The target is maltose O-acetyltransferase from Lactobacillus.

Target sequence: MDELEKMRSGDFYQLTAPEVEHYQEAGIIWNDELRQGNNLDRPAQLLRLKMHLSALGDQASFGTSFSCLNGPNIYIGHHFLAAGGLTIEDAGDVHIGDYVTMGPSCLITTIAHPRSTRQRRQRLAQAKGVEIGNDVCLGAGVTVLAGVKIGDNVVVEAGAVVAQDLPANGVFAGIPAGKSLIWPMIADKCQLVV

Starting binder: SSYEIAKRFIKEMKAGKRLTNEEEIKELGDILFDPELVDKSLEFFKDIGKEEGLEDVLIFTSKLGKAYSNFGGDPEKTKEVVNELVERLIEDA

Predicted complex (target, then binder):
């Protein structure tokens, strides 16, 4: 079986397979121009993002920097707002809905590492897709781990690590992210530091 | 035909799908991203642009090049050709 097909399906795949190494090298080469952009919100840079990602809706803002492994595995809806420093490790698919806000320096990964030392010595990996719903706010420095699904209308407080699915309509915090008991009495929108 | 494959790919692209048919991607990529044949490739993409519009043909050119690079095409040479095509498609509009 083609190792790229295994990667796409979420099966264990061989990192050292020639087709996987080629795919990763192509990602490095094609992503270089994103790293050289200084203000990703200029129309020309947003067009380049539309050309690079599989989907990017209207009214997107990425701030000053954005990094990804591939690009074509990323699907972002309308009114996406990121404060900069966003990294998406899209070995698997990443789907982000509409009206999603992210504070600075968030990380989304789809890469899962085998827990067995034997499997890691064999250079096996898994790609587990991430799904983020509509109207989600991720605070600064939030990490979303492989295979996580975040429901609609979720707030994740700064610094949290989302290691499990988060149900819709809630506020979550901590490591690992859990239901927050300190939600502010006056509900304000998530604010970005630009 | 190459045009029929390209039209199908553009339909997939507009539906938010990535290009996955490796054989067809290689067939088009070998023809369209040859550094020695850029003028012919430009004509092909300009013809597509007449039907689909400038923004869609720019997006298609880049996504096809990236897919070709992913599935065995030379990433650096392909990126250089795509960048030239994109610049010339914009200039001619």
């Amino acid at each position: 079986m083609d190792e790229l097909e295994k990667m796409r399906s979420g099966d264990f795949y061989q990192l050292t397979a020639p087709e996987v190494e080629h795919y990763q090298e192509a990602g490095i080469i094609w992503n270089d121009e994103l790293r050289q952009g200084n203000n990703l919100d200029r129309p020309a840079q947003l067009l380049r993002l539309k050309m690079h990602l599989s989907a990017l809706g209207d009214q997107a803002s990425f701030g000053t920097s954005f990094s990804c492994l591939n690009g074509p595995n990323i699907y972002i809806g309308h009114h996406f707002l990121a404060a900069g420093g966003l990294t998406i490790e899209d070995a698997g698919d990443v789907h982000i809905g509409d009206y999603v806000t992210m504070g600075p320096s968030c990380l989304i990964t789809t890469i899962a590492h085998p827990r067995s030392t034997r499997q890691r010595r064999q250079r096996l990996a898994q790609a587990k897709g991430v799904e983020i719903g509509n109207d989600v706010c991720l605070g600064a420095g939030v990490t979303v781990l492989a295979g996580v699904k975040i429901g609609d209308n979720v707030v994740v407080e700064a610094g949290a690590v989302v290691a499990q699915d988060l149900p819709a309509n809630g506020v979550f915090a901590g490591i690992p992210a859990g239901k927050s008991l300190i939600w502010p009495m006056i509900a304000d929108k998530c604010q970005l530091v630009v | 035909s190459s045009y029929e494959i390209a039209k199908r790919f553009i339909k997939e692209m507009k539906a938010g799908k990535r290009l996955t048919n490796e054989e067809e991607i290689k067939e088009l990529g070998d023809i369209l991203f040859d550094p020695e044949l850029v003028d012919k490739s430009l004509e092909f993409f300009k013809d597509i642009g007449k039907e689909e519009g400038l923004e869609d043909v720019l997006i298609f050119t880049s996504k096809l090049g990236k897919a070709y690079s992913n599935f065995g095409g030379d990433p650096e040479k392909t990126k250089e050709v795509v960048n030239e095509l994109v610049e010339r498609l914009i200039e001619d509009a």

All structures here are models, and every effect on binding is predicted from them rather than measured.

The first step puts methionine in place of binder Arg18, and predicted affinity decreases. This loop arginine hydrogen-bonds to target Asn73 and forms a salt bridge with Asp93, though it lies near the like-charged Arg8. Methionine only rests against target Pro72, apparently too little to replace the polar contacts.

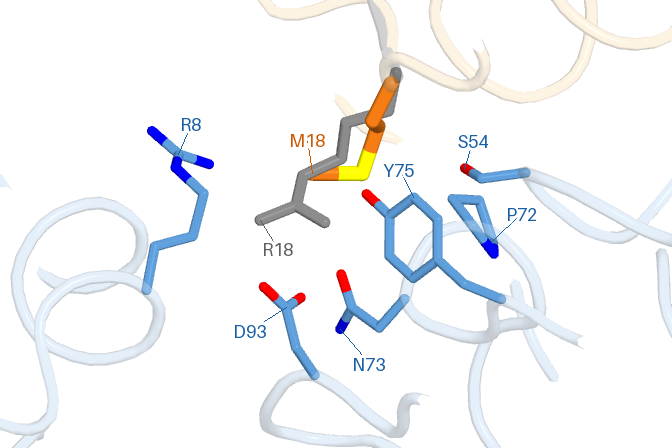
Methionine (orange) in place of binder Arg18 (gray), with target Arg8, Pro72, Asn73 and Asp93 in blue. The close-ups each come from a single predicted structure, whose polar contacts are dashed; only those that persist from model to model count as bonds in the text.

Arginine in place of Lys79, on binder helix 5, leaves predicted affinity about the same. Both side chains lie against target Ile29 and Trp30 and hydrogen-bond to the Ile29 backbone. Arginine adds a salt bridge to target Asp32 without evident benefit, so the starting design remains the current lead.

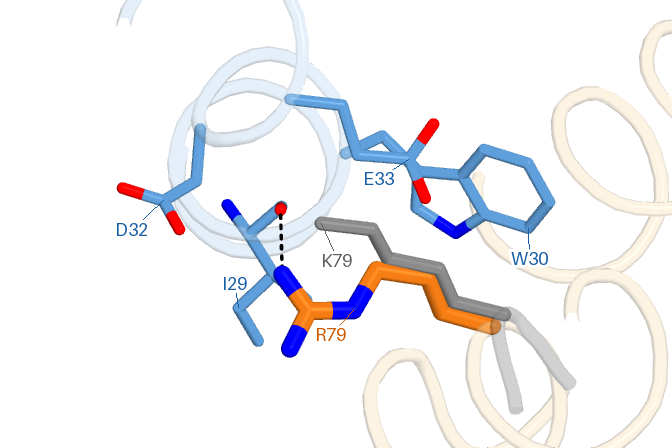
Arginine in place of binder Lys79, beside target Ile29, Trp30 and Asp32.

With tyrosine in place of both Arg18 and Gly73 and histidine in place of Asn83 in the binder, the modelled interface deteriorates sharply. Tyr18 trades the bonds to target Asn73 and Asp93 for contact with Pro72. Tyr73 loses glycine's backbone hydrogen bond to target His22, while His83, like the asparagine, only grazes target Glu33. Either loop edit could account for the decline.

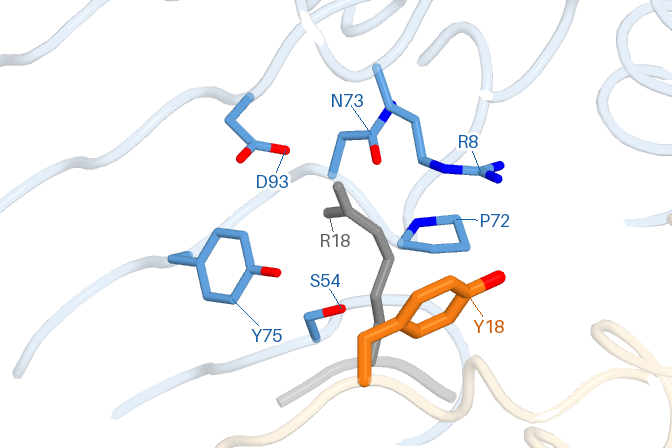
Tyrosine in place of binder Arg18, with target Pro72, Asn73 and Asp93.

Aspartate in place of Ile59, on binder helix 4, greatly decreases predicted affinity. Isoleucine sits against target Met51, whereas the variant cannot be placed reliably on the target. A charged carboxylate is probably a poor partner for that nonpolar side chain.

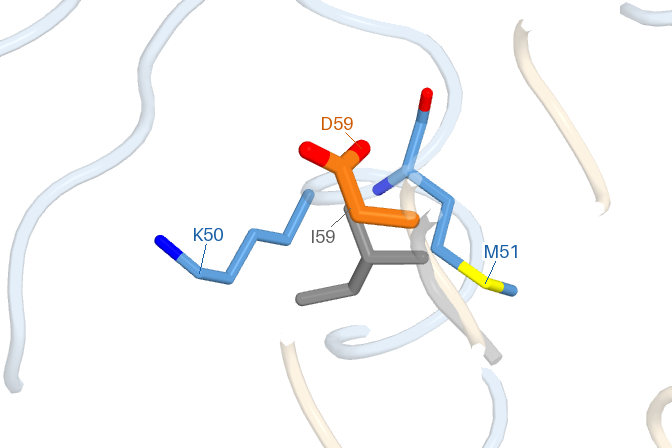
Aspartate in place of binder Ile59, near target Lys50 and Met51.

Next comes lysine in place of binder Val81, and the modelled interface holds about level. Neither residue at this helix 5 position makes a lasting target contact. Binder Glu76 loses touch with target Ile29, seemingly at little cost. The edit is not kept.

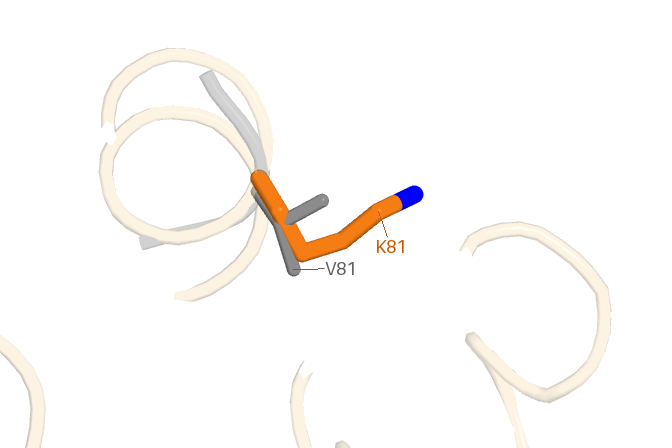
Lysine in place of binder Val81, with no target residue close enough to draw.

Tyrosine in place of binder Lys79 decreases predicted affinity. The ring still meets target Ile29 and Trp30, but hydrogen-bonds to Glu33 instead of the Ile29 backbone. Elsewhere, binder Lys66 gains a hydrogen bond to target Asn70, and binder Glu76 leaves Ile29. A flexible, positive side chain may better suit a site beside two acidic target residues.

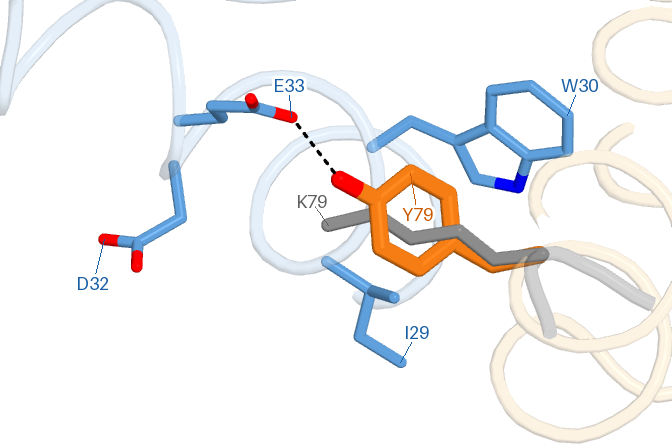
Tyrosine in place of binder Lys79, with target Ile29, Trp30 and Glu33.

The next step gives the binder threonine in place of Gly16, tyrosine in place of Lys63 and aspartate in place of Lys79. Predicted affinity decreases steeply, and no dependable binding arrangement emerges. Gly16 only brushes target Ser54 and Tyr75 in the current lead, but Lys63 lies along target Met51 and hydrogen-bonds to the Leu53 and Ser54 backbone. Removing two well-connected lysines is a plausible cause, though the edits cannot be separated.

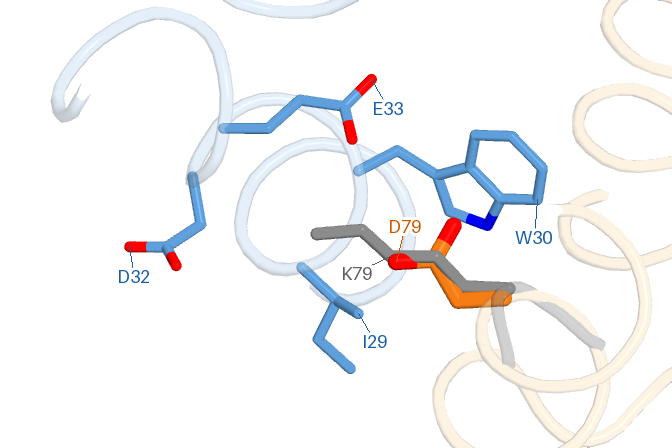
Aspartate in place of binder Lys79, overlaid on the earlier design's pose beside target Ile29, Trp30, Asp32 and Glu33.

Alanine in place of binder Lys63, together with valine in place of Phe71, makes the modelled interface deteriorate severely. The variant's position is uncertain, so its contacts are unknown. The shorter side chains presumably give up both lysine's hold around target Met51 and phenylalanine's contact with target Leu4.

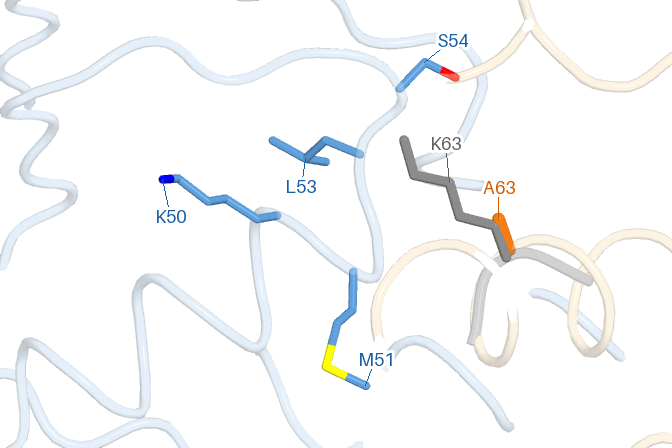
Alanine in place of binder Lys63, with target Met51, Leu53 and Ser54.

With tyrosine in place of Ser69 on binder helix 4, predicted affinity decreases markedly. Tyrosine keeps serine's hydrogen bonds to target His22 and Trp30, and adds packing and a hydrogen bond at Ala26. Binder Ser62 gains a bond to the target Met51 backbone, while binder Lys66 moves from target Pro72 to His52. These contacts do not explain the loss, although the ring may be too bulky here.

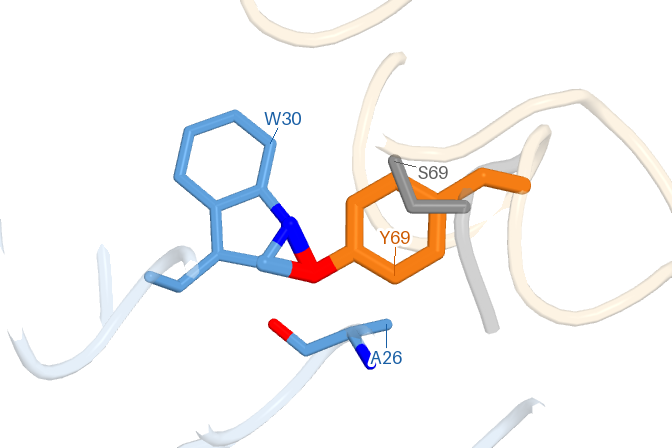
Tyrosine in place of binder Ser69, next to target Ala26 and Trp30.

Phenylalanine in place of binder Gly16 and tryptophan in place of binder Asn70 bring a large decrease in predicted affinity. The asparagine rests on target Tyr23 in the current lead, while the variant finds no convincing fit. Either large ring might crowd the interface.

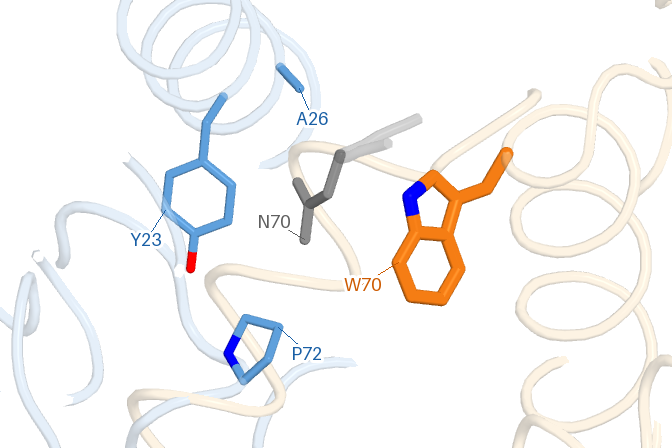
Tryptophan in place of binder Asn70, superimposed on the earlier design's pose with target Tyr23, Ala26 and Pro72.

Arginine goes in place of both Glu55 and Lys79 in the binder, and the modelled interface deteriorates greatly. Glu55 touches target Leu47 and pairs with Lys50, whereas Arg55 sets a positive charge beside that lysine. Arg79 forms a salt bridge with target Glu33 but lacks the Ile29 backbone bond, and binder Gly73 loses its bond to target His22. Since Arg79 alone is about neutral, repulsion at position 55 is the likelier cause.

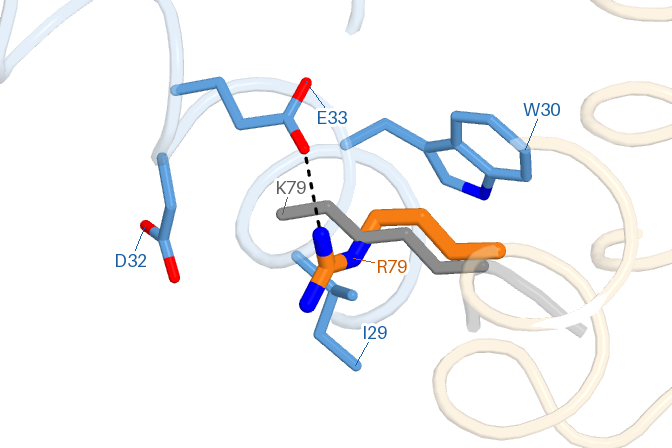
Arginine in place of binder Lys79, among target Ile29, Trp30, Asp32 and Glu33.

The binder next receives leucine in place of Arg18, lysine in place of Glu22 and methionine in place of Pro75. Predicted affinity decreases sharply, with no trustworthy placement to inspect. In the current lead, Glu22 lies near target Asp2, and Pro75 nestles against target His22, Ala26 and Ile29. Disturbing that compact fit or removing Arg18's polar bonds could each contribute.

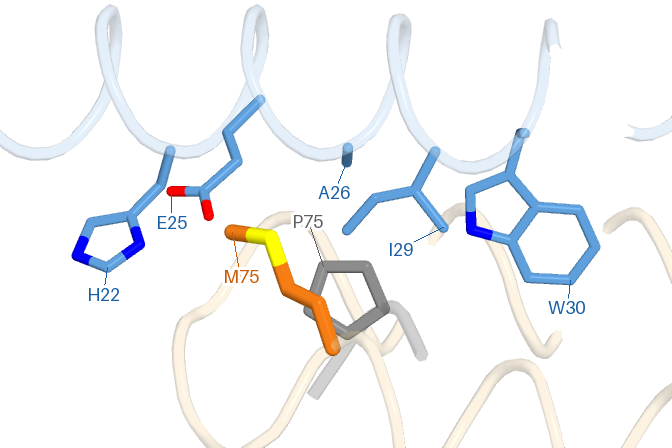
Methionine in place of binder Pro75, facing target His22, Ala26 and Ile29.

With lysine in place of binder Arg18 and glutamate in place of binder Asn70, predicted affinity increases. Lys18 preserves the bonds to target Asn73 and Asp93, adds contact with Pro72 and, in this model, avoids Arg8. Glu70 stays against target Tyr23. Lysine seems to combine useful charge with nonpolar packing, but neither edit is tested alone. Both enter the current lead.

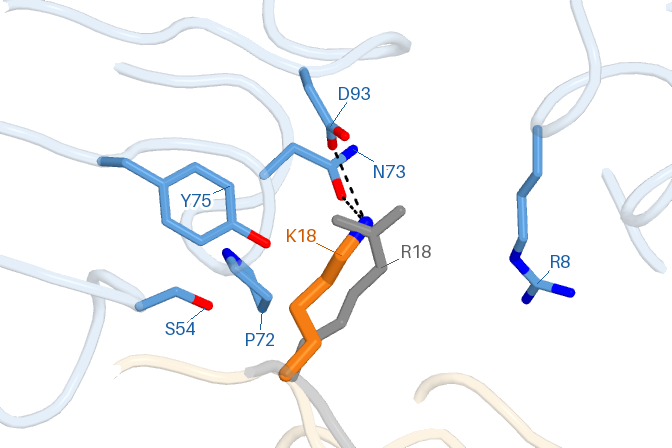
Lysine in place of binder Arg18, with target Arg8, Pro72, Asn73 and Asp93.

Isoleucine in place of Lys66, on binder helix 4, improves the modelled interface. The lysine contacts target Trp30 and Pro72 and hydrogen-bonds to the backbone of target Asn70. Isoleucine drops that bond but extends the packing to target His52, suggesting that this ring-lined patch prefers a nonpolar occupant. The edit is carried forward, although binder Glu22 loses a salt bridge to target Arg8 and binder Ser69 loses its packing against Trp30.

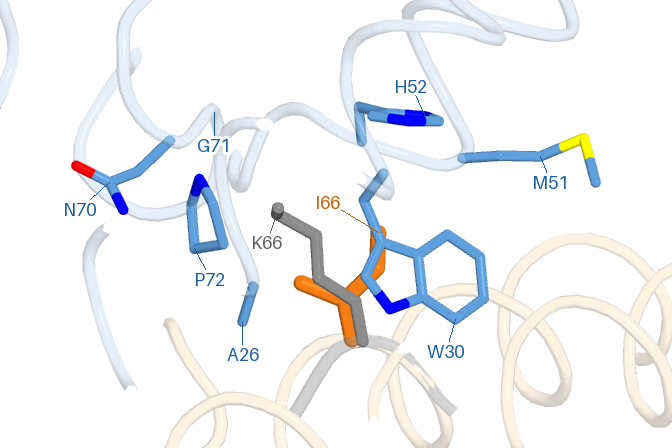
Isoleucine in place of binder Lys66, amid target Trp30, His52, Asn70 and Pro72.

Aspartate in place of Glu55, threonine in place of Ser62 and tyrosine in place of Phe71, all on binder helix 4, increase predicted affinity and are kept. Asp55 loses the salt bridge to target Lys50 and scarcely reaches Leu47. Thr62 stays against target Met51 without serine's bond to its backbone, and Tyr71 leans on target Arg8 as phenylalanine does. Binder Lys63 shifts a hydrogen bond from the backbone of target Ser54 to that of Lys50. These contacts offer no clear explanation for the gain.

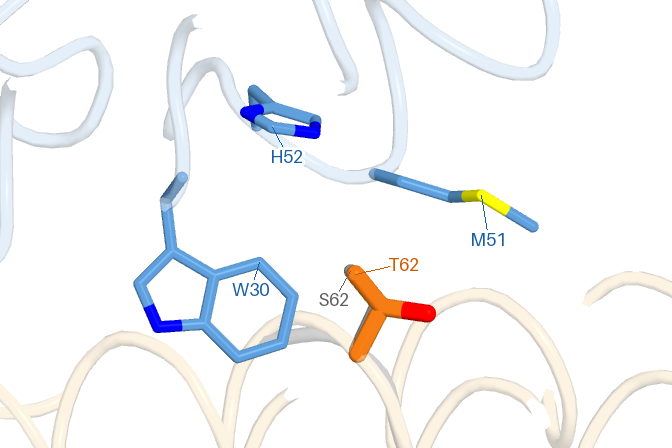
Threonine in place of binder Ser62, near target Trp30, Met51 and His52.

The best design overall carries Lys18, Asp55, Thr62, Ile66, Glu70 and Tyr71. Its interface is modelled with confidence, and its predicted affinity is far above that of the starting binder.

Final binder: SSYEIAKRFIKEMKAGKKLTNEEEIKELGDILFDPELVDKSLEFFKDIGKEEGLDDVLIFTTKLGIAYSEYGGDPEKTKEVVNELVERLIEDA

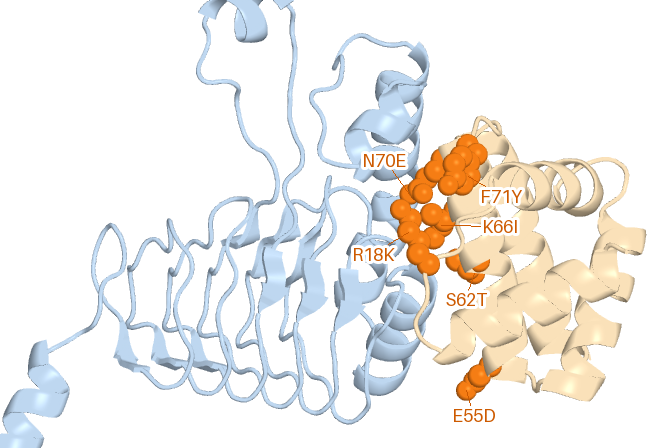
The final complex, with the target pale blue, the binder pale orange and the side chains that differ from the start as orange spheres.

For this target, the predictions favor an interface carried by binder helices 4 and 5. Nonpolar side chains suit position 59 against target Met51 and position 66 among target Trp30, His52 and Pro72, while binder Pro75 and Val82 cover target Ile29 and Trp30. Lysines, offering both packing and hydrogen bonds, suit position 18 beside target Asn73, position 63 along target Met51 and position 79 near target Glu33, where arginine does about as well. Binder Ser69 and Gly73 hold target His22 through their backbones and appear best left small. Asp55, Thr62 and Tyr71 are favored only as a group, and Glu70 only alongside Lys18.

The predictions disfavor aspartate at binder position 59, tyrosine at 69 and the uncharged replacements tried at 18 and 79. Less certainly, because the evidence comes from combined edits, they also argue against positive charge at 55, removing the lysine at 63 and large rings at 16, 70 or 73.